The target is the molecular chaperone GrpE from Cyanophyceae.

Target sequence: MINYQISSEEREQLKQVISTLLKTEYTLRQNLREQEKEHQASNEQLYLETLEIFDALETLRFVLAENPEIKESGLQRLPKSLASIEKKLLGMLEKRGVKSIIFTESQPNFEFCRVVDREIKDDIEEQTITKVVRQGFELDNQVLRPIEVITSKKSSSN

Starting binder sequence: GDDSDNEKKIRFLRYLARLIRKVLKTIRRIKKRFDDGDIKKVLKALDDFFEELLDEVEDALEEALDDGGDGGDDDDDRVRRRRRRRRRRRRRR

Co-folded model of the target and the binder:
């Protein structure tokens, strides 16, 4: 039976190599976690910026509906595909887990809504949603951005 | 009157142009940050759409400014028509 004994110097060198490898593994693992966090935050920011394009498409649709005489300025040739290109953008977002928030209640739920302004409406209950200013979206069933709304208030509240 | 309506149209067209330019800037900034070819195709289609819309808005704005103008130089009117044709040709290539 051959028995190999590691010298004191060889044992110390092995301990240092193992220690270095363990420290390196720990550092690489921590760096990977930080990269994953940064990648996630960067993707969320990227989707928020992409939704600015959707907001512009929605704004354009409303502006054209409110100003029918503007069609006489040559804008009557706007592509028939306005709704189609908006649908393509929403479809692309949905494939990545970005979905619009569907909210049908008359009063805001602050989990899903942010009140950005209030207007006087004496004929309805206070804090009733009167207008959706900006659509809200979820990413993987968590709120990415809330629905922005205007709510009612009574004229005598001050 | 008609002059007041034309001034409202000019202000509205300038607002649209600013909105479209801001959107185009956003599209081009985020396009560089995506690696996915499908997303880039959608962003390209959006860029093409807003570029065409900006051209139409700018053409309408030039016409509104000419209609609101007095009897300016006829040479300027001819130069403006040539510039419009050159821009459309380059973008269609």
């Amino acid at each position: 039976m051959i028995n190999y004994q590691i010298s004191s110097e060889e044992r110390e060198q092995l301990k240092q190599v193992i220690s270095t490898l363990l420290k390196t593994e720990y550092t690489l693992r921590q760096n990977l976690r930080e990269q994953e966090k940064e990648h996630q935050a960067s993707n969320e920011q990227l989707y928020l910026e992409t939704l600015e394009i959707f907001d512009a498409l929605e704004t354009l649709r409303f502006v054209l509906a409110e100003n029918p005489e503007i069609k006489e300025s040559g804008l009557q040739r706007l592509p028939k595909s306005l709704a189609s290109i908006e649908k393509k953008l929403l479809g692309m977002l949905e494939k990545r887990g970005v979905k619009s928030i569907i909210f049908t209640e008359s009063q805001p739920n602050f989990e899903f809504c942010r009140v950005v302004d209030r207007e006087i409406k004496d004929d309805i209950e206070e804090q009733t949603i009167t207008k959706v200013v900006r659509q809200g979206f979820e990413l993987d069933n968590q709120v990415l951005r809330p629905i922005e709304v205007i709510t009612s208030k009574k004229s005598s509240s001050n | 009157g008609d002059d007041s309506d034309n001034e409202k149209k000019i202000r509205f067209l300038r607002y649209l142009a600013r909105l479209i330019r801001k959107v185009l800037k956003t599209i081009r900034r985020i396009k560089k940050r995506f690696d996915d070819g499908d997303i880039k195709k959608v962003l390209k289609a959006l860029d093409d759409f807003f570029e065409e819309l900006l051209d139409e808005v700018e053409d309408a704005l030039e016409e509104a400014l000419d209609d609101g103008g007095d009897g300016g130089d006829d040479d300027d009117d001819r130069v403006r028509r040539r510039r419009r044709r050159r821009r459309r040709r380059r973008r269609r290539r």

All the structures and binding outcomes described here came from computational prediction, and none was measured.

The first trial made two changes to the starting binder, Ile27Met and Ala60His, and the result was a large predicted loss. Ile27, in the binder's first helix, had rested against the target's Ile53, while Ala60, in the second helix, had only grazed the target's Ser73. The new design could not be placed reliably on the target, so there were no new contacts to compare, and either change could have been responsible. The starting design remained the template, the best design so far and the base for the next trial.

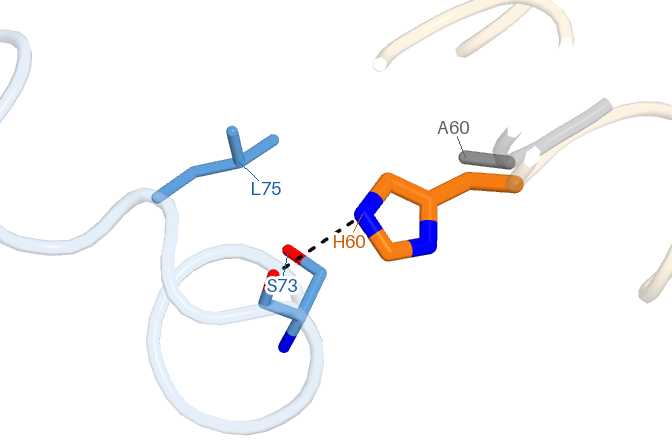
Ala60His beside the target's Ser73 and Leu75, with the old side chain in gray, the new one in orange and the target's residues in blue. Throughout, dashed lines are the polar contacts of just the one model drawn; a bond that most other predictions lack is treated as absent in the text.

Trial 2 paired Phe49Tyr with Ala60Lys and gave a predicted loss. Phe49, in the second helix, had lain against the target's Leu82 and Ile85, and tyrosine kept only Ile85. Lys60 reached further than alanine, meeting the target's Ser73 and Leu75 and hydrogen bonding to the backbone of Ser73. Elsewhere, the binder's Phe50 picked up Leu82, but its Phe12 lost the target's Val63 and its Ile30 lost the target's Leu46. Those nonpolar contacts may have been worth more than the new hydrogen bond.

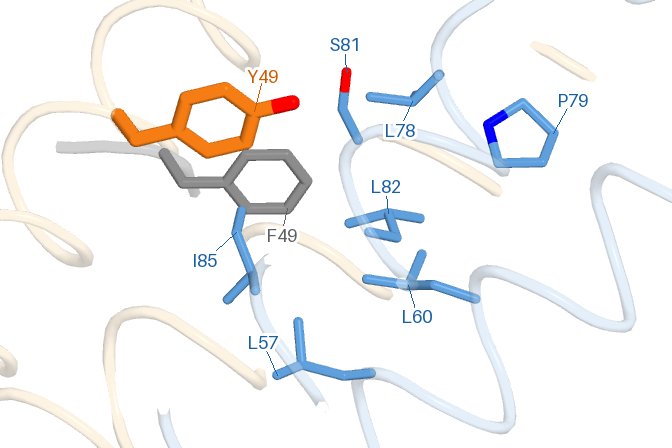
Phe49Tyr with nearby target residues, including Leu78, Leu82 and Ile85.

Leu19Val, in trial 3, brought a predicted loss. Leu19 sat in the first helix and only brushed the target's Thr59, whereas valine settled against the target's Leu60. The contacts alone did not explain the result. Valine is shorter and branches close to the backbone, so it may have suited the helix less well than leucine.

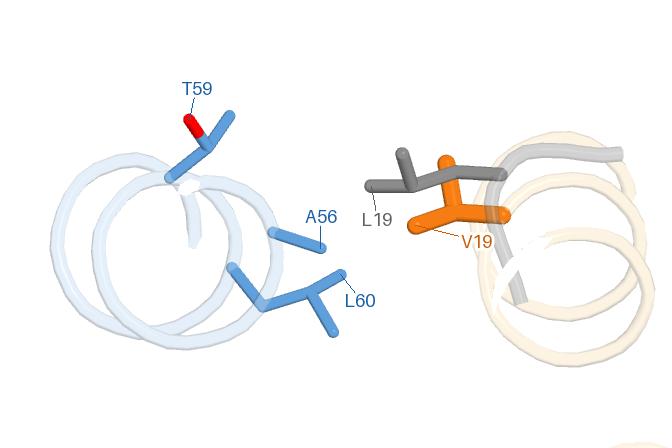
Leu19Val near the target's Ala56, Thr59 and Leu60.

Trial 4 tested Phe34Tyr, and predicted binding was essentially unchanged. Phe34, in the loop between the binder's helices, had leaned on the target's Leu46. Tyrosine kept that contact, added the target's Arg96 and formed a hydrogen bond to its Thr50, while the binder's Leu16 gained the target's Leu60. The site apparently had room for a hydroxyl but little to gain from one, and the template kept its phenylalanine.

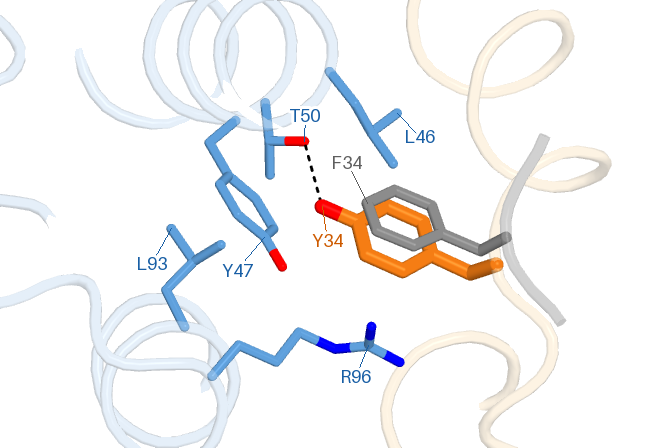
Phe34Tyr among target residues including Leu46, Thr50 and Arg96.

In trial 5, Tyr15Arg and Thr26Ser together produced a large predicted loss. Both positions lay in the first helix, where Tyr15 had skimmed the target's Thr59 and Thr26 had sat against its Ile53. No dependable binding arrangement emerged. One change swapped an aromatic ring for a positive charge and the other removed a methyl group, but the trial could not separate their effects.

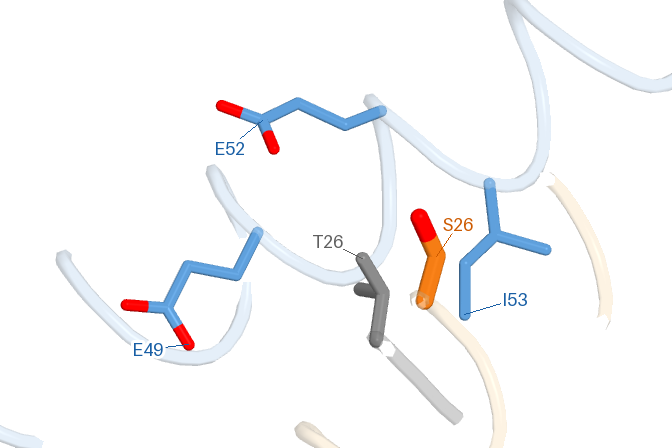
Thr26Ser beside the target's Glu49, Glu52 and Ile53.

Trial 6, Leu19Asn, ended in a predicted loss. Where leucine had made light contact with the target's Thr59, the polar asparagine made no consistent contact at all. Like valine, asparagine is shorter than leucine and less inclined to form a helix. The two results suggested that Leu19 contributed more than its marginal contact implied, perhaps by supporting the binder's own fold.

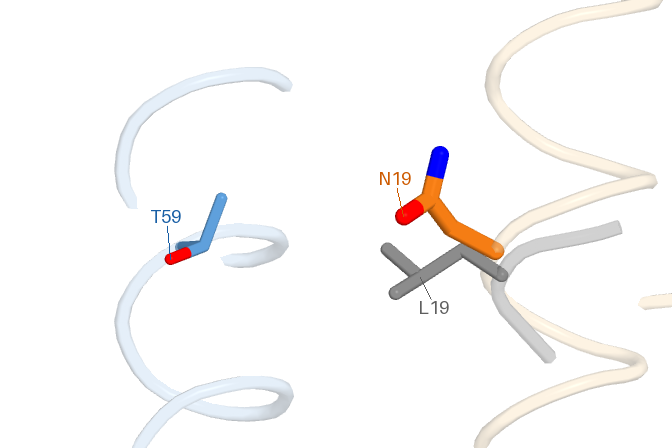
Leu19Asn next to the target's Thr59.

A predicted loss followed Leu53Tyr in trial 7. This second-helix position met the target's Leu78 both before and after the change. The differences appeared further away, where the binder's Phe12 lost the target's Val63 and its Ile39 lost the target's Met92. The larger ring may have nudged the helices out of position without finding a new partner of its own.

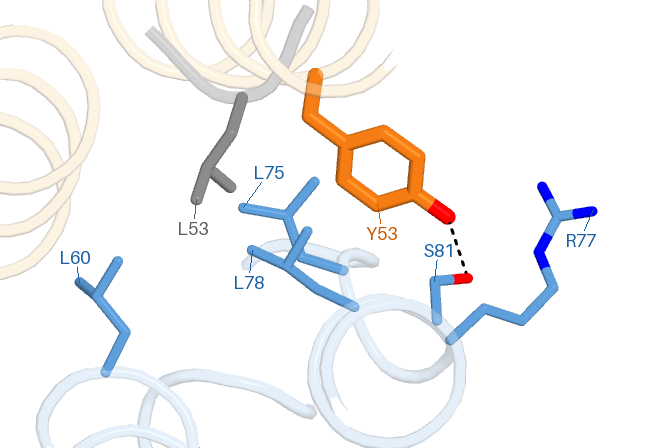
Leu53Tyr among target residues including Leu75, Leu78 and Ser81.

Trial 8 combined Arg29Phe and Glu56Phe, for a large predicted loss. Arg29, in the first helix, had formed a salt bridge with the target's Glu49, and Glu56, in the second, had been in faint contact with the target's Leu75. With both charges replaced by rings, the modelled complex became too uncertain to interpret. Removing the salt bridge was a plausible cause, although Phe56 could also have contributed.

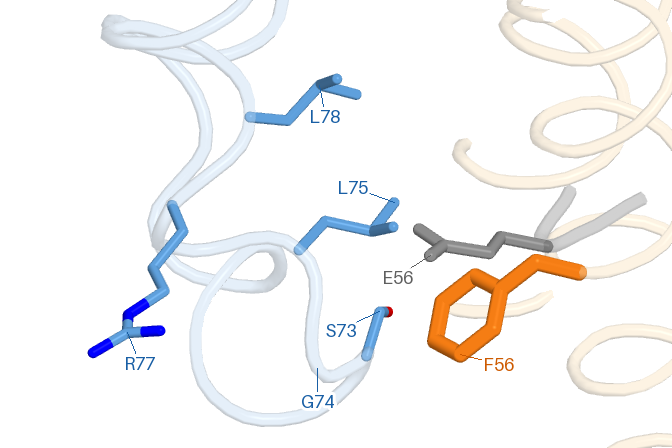
Glu56Phe near target residues including Ser73, Leu75 and Leu78.

Phe34Val, alone in trial 9, led to a large predicted loss. The loop's phenylalanine had covered the target's Leu46, and with valine the binder found no convincing position on the target. Since tyrosine had been tolerated here, the likely requirement was the size and reach of an aromatic ring, which a small nonpolar side chain could not supply.

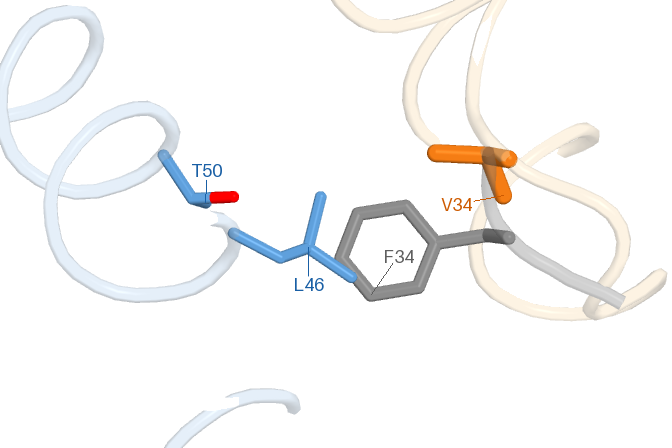
Phe34Val beside the target's Leu46 and Thr50.

Trial 10 introduced Leu16Phe, which registered a predicted loss. Leu16, in the first helix, had only just reached the target's Val63 and Leu75. Phenylalanine nestled against the target's Leu60, Leu64 and Leu78, which looked like a good chemical match. The contacts did not account for the outcome, and they showed that fuller nonpolar packing need not improve a design.

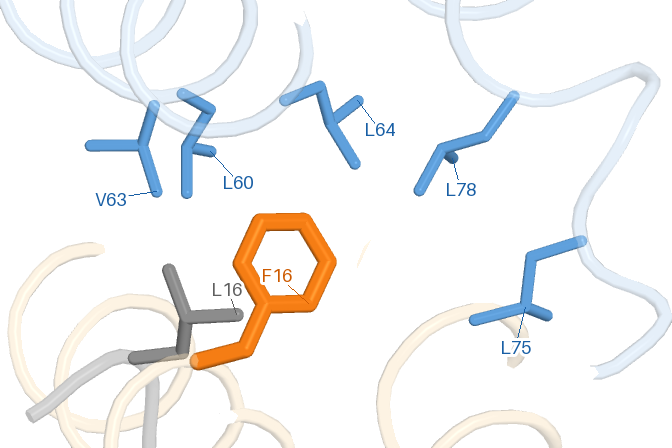
Leu16Phe among the target's Leu60, Val63, Leu64, Leu75 and Leu78.

Trial 11 made the change Ala45Glu and delivered a large predicted gain. Ala45, in the second helix, had scarcely reached the target's Ile85. The longer, negatively charged glutamate formed a salt bridge with the target's Lys88. The binder's Leu19 also gained the target's Ala56, and its Phe34 gained the target's Tyr47. Pairing with a charge at the edge of the nonpolar surface probably helped seat the whole binder. This design became the template.

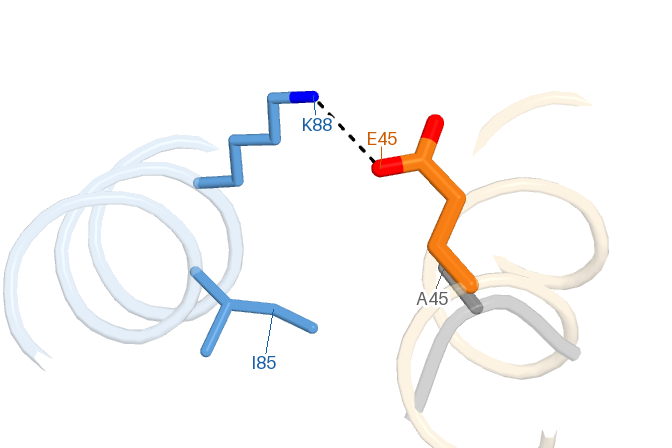
Ala45Glu beside the target's Ile85 and Lys88.

Glu45Arg, in trial 12, caused a large predicted loss. It removed the acidic partner of the target's Lys88 and put a positive charge in its place, and the binder no longer had a well-defined placement. Even alanine had allowed one, so repulsion or crowding probably added to the cost of the missing salt bridge. Glu45 stayed.

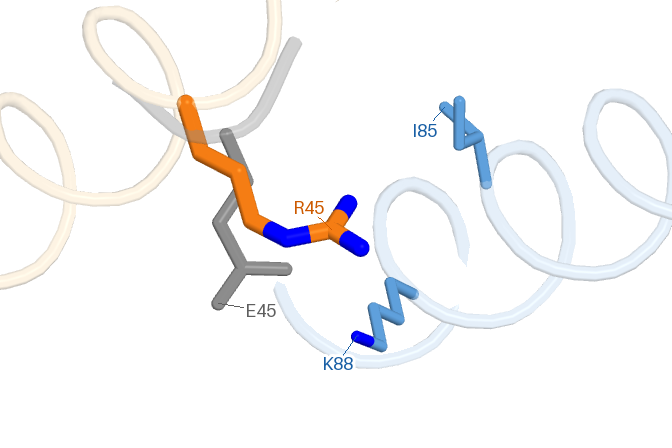
Glu45Arg beside the target's Ile85 and Lys88.

Trial 13 joined Thr26Tyr to Phe34Val, and the outcome was a large predicted loss. In this template, Thr26 lay loosely beside the target's Glu49, Glu52 and Ile53, while Phe34 rested on its Leu46 and Tyr47. The changed design yielded no trustworthy complex. Phe34Val had done the same by itself in the earlier template and may have been enough again, so little could be learned about Tyr26.

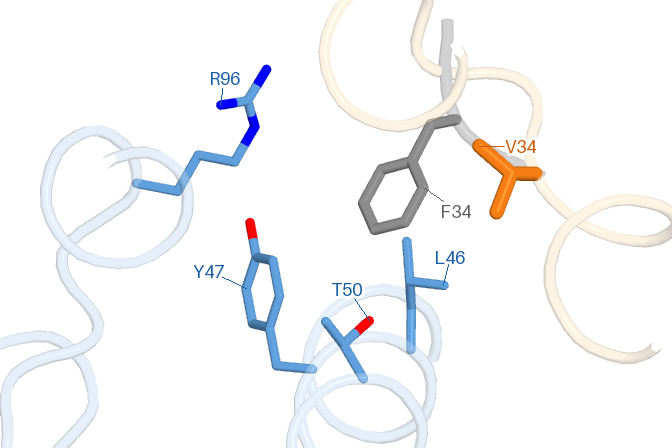
Phe34Val near the target's Leu46, Tyr47, Thr50 and Arg96.

With Ala60Pro in trial 14, predicted binding held about level. Proline grazed the target's Ser73 just as alanine had, although the binder's Glu56 lost a contact with the target's Leu75. Proline usually disturbs a helix, so its tolerance suggested that the interface depended little on this stretch. The change was not kept.

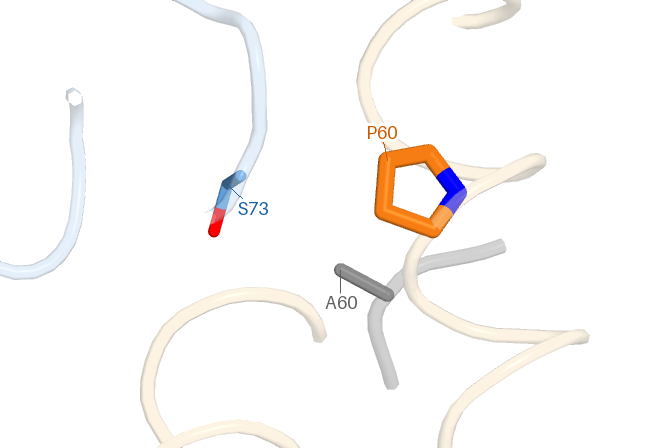
Ala60Pro next to the target's Ser73.

Trial 15 brought together Asp38Glu and Phe49Gln, both in the second helix, for a predicted gain. Asp38 had had no lasting contact, and the longer glutamate just reached the target's Arg96. Phe49 had spread across the target's Leu78, Ser81, Leu82 and Ile85. Glutamine kept only Ile85 but added a hydrogen bond to Lys88, the target lysine already paired with the binder's Glu45.

Other contacts shifted too. The binder's Phe12 gained the target's Leu64, Ile20 gained its Leu60, and Arg29 formed a salt bridge with its Glu52. Meanwhile the binder's Leu19, Ile30 and Leu46 let go of the target's Ala56, Glu49 and Ile53, respectively. Better polar pairing and a resettled interface may have outweighed the missing ring, but neither change could be credited alone. Both were carried into the new template.

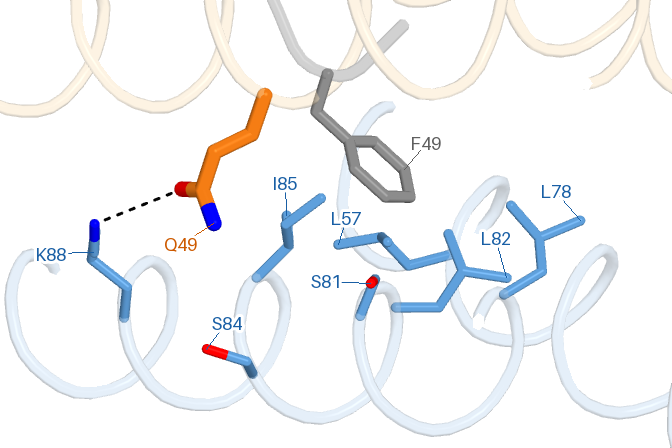
Phe49Gln with nearby target residues, including Leu82, Ile85 and Lys88.

Thr26Ala, in trial 16, made no appreciable predicted difference. Threonine had sat against the target's Ile53, and alanine was only marginally in touch with it. The binder's Ile30 appeared to compensate, gaining the target's Ile53 and Glu49 while giving up its Leu46, and the binder's Phe50 gained the target's Leu82. Threonine thus seemed dispensable here, which hinted, without proving it, that Tyr15Arg had been the costlier change in trial 5. The template kept Thr26.

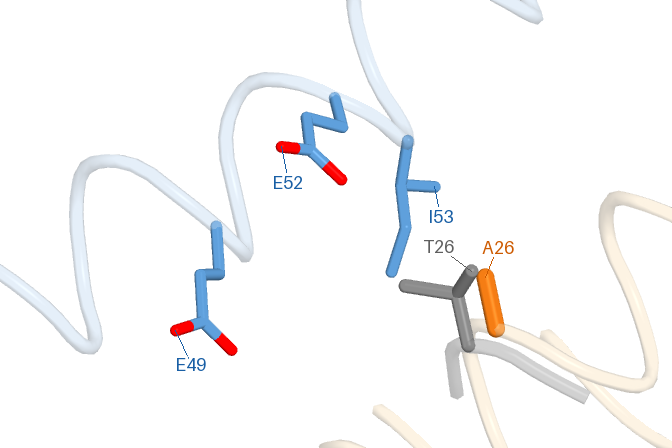
Thr26Ala beside the target's Glu49, Glu52 and Ile53.

The best design overall came from trial 15. It carried Asp38Glu, Ala45Glu and Phe49Gln, and showed a large predicted gain over the start, with a confidently modelled interface.

Final binder sequence: GDDSDNEKKIRFLRYLARLIRKVLKTIRRIKKRFDDGEIKKVLKELDDQFEELLDEVEDALEEALDDGGDGGDDDDDRVRRRRRRRRRRRRRR

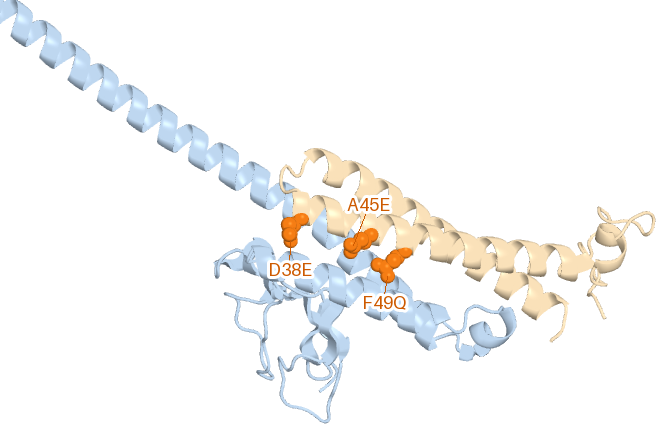
The whole final complex, with the target in pale blue, the binder in pale orange and the side chains that differ from the start as orange spheres.

Against GrpE, the predictions favored two binder helices laying mostly nonpolar side chains along the target's helices. From the first, Phe12 covered the target's Val63, Leu64, Asn67 and Ile70, Leu19 and Ile20 met its Leu60, and Val23 and Ile27 met its Ile53. From the second, Ile39 and Val42 reached the target's Met92, Leu46 its Leu89, Phe50 its Leu57 and Ile85, and Leu53 its Leu78 and Leu82. Leucine was preferred to the alternatives tried at binder positions 16, 19 and 53, and position 34 appeared to need an aromatic ring over the target's Leu46.

Around that core, the predictions favored complementary charges. The clearest case was glutamate at binder position 45, facing the target's Lys88, with Gln49 offering a hydrogen bond to the same lysine. The binder's Arg29 and Arg33 paired with the target's Glu49, and its Asp36 with the target's Arg96. Binder positions 26 and 60 were more forgiving, accepting alanine and proline, respectively. The changes to avoid, by these predictions, were a positive charge at position 45, a small side chain at 34, shorter ones at 19, and bulky rings at 16 or 53.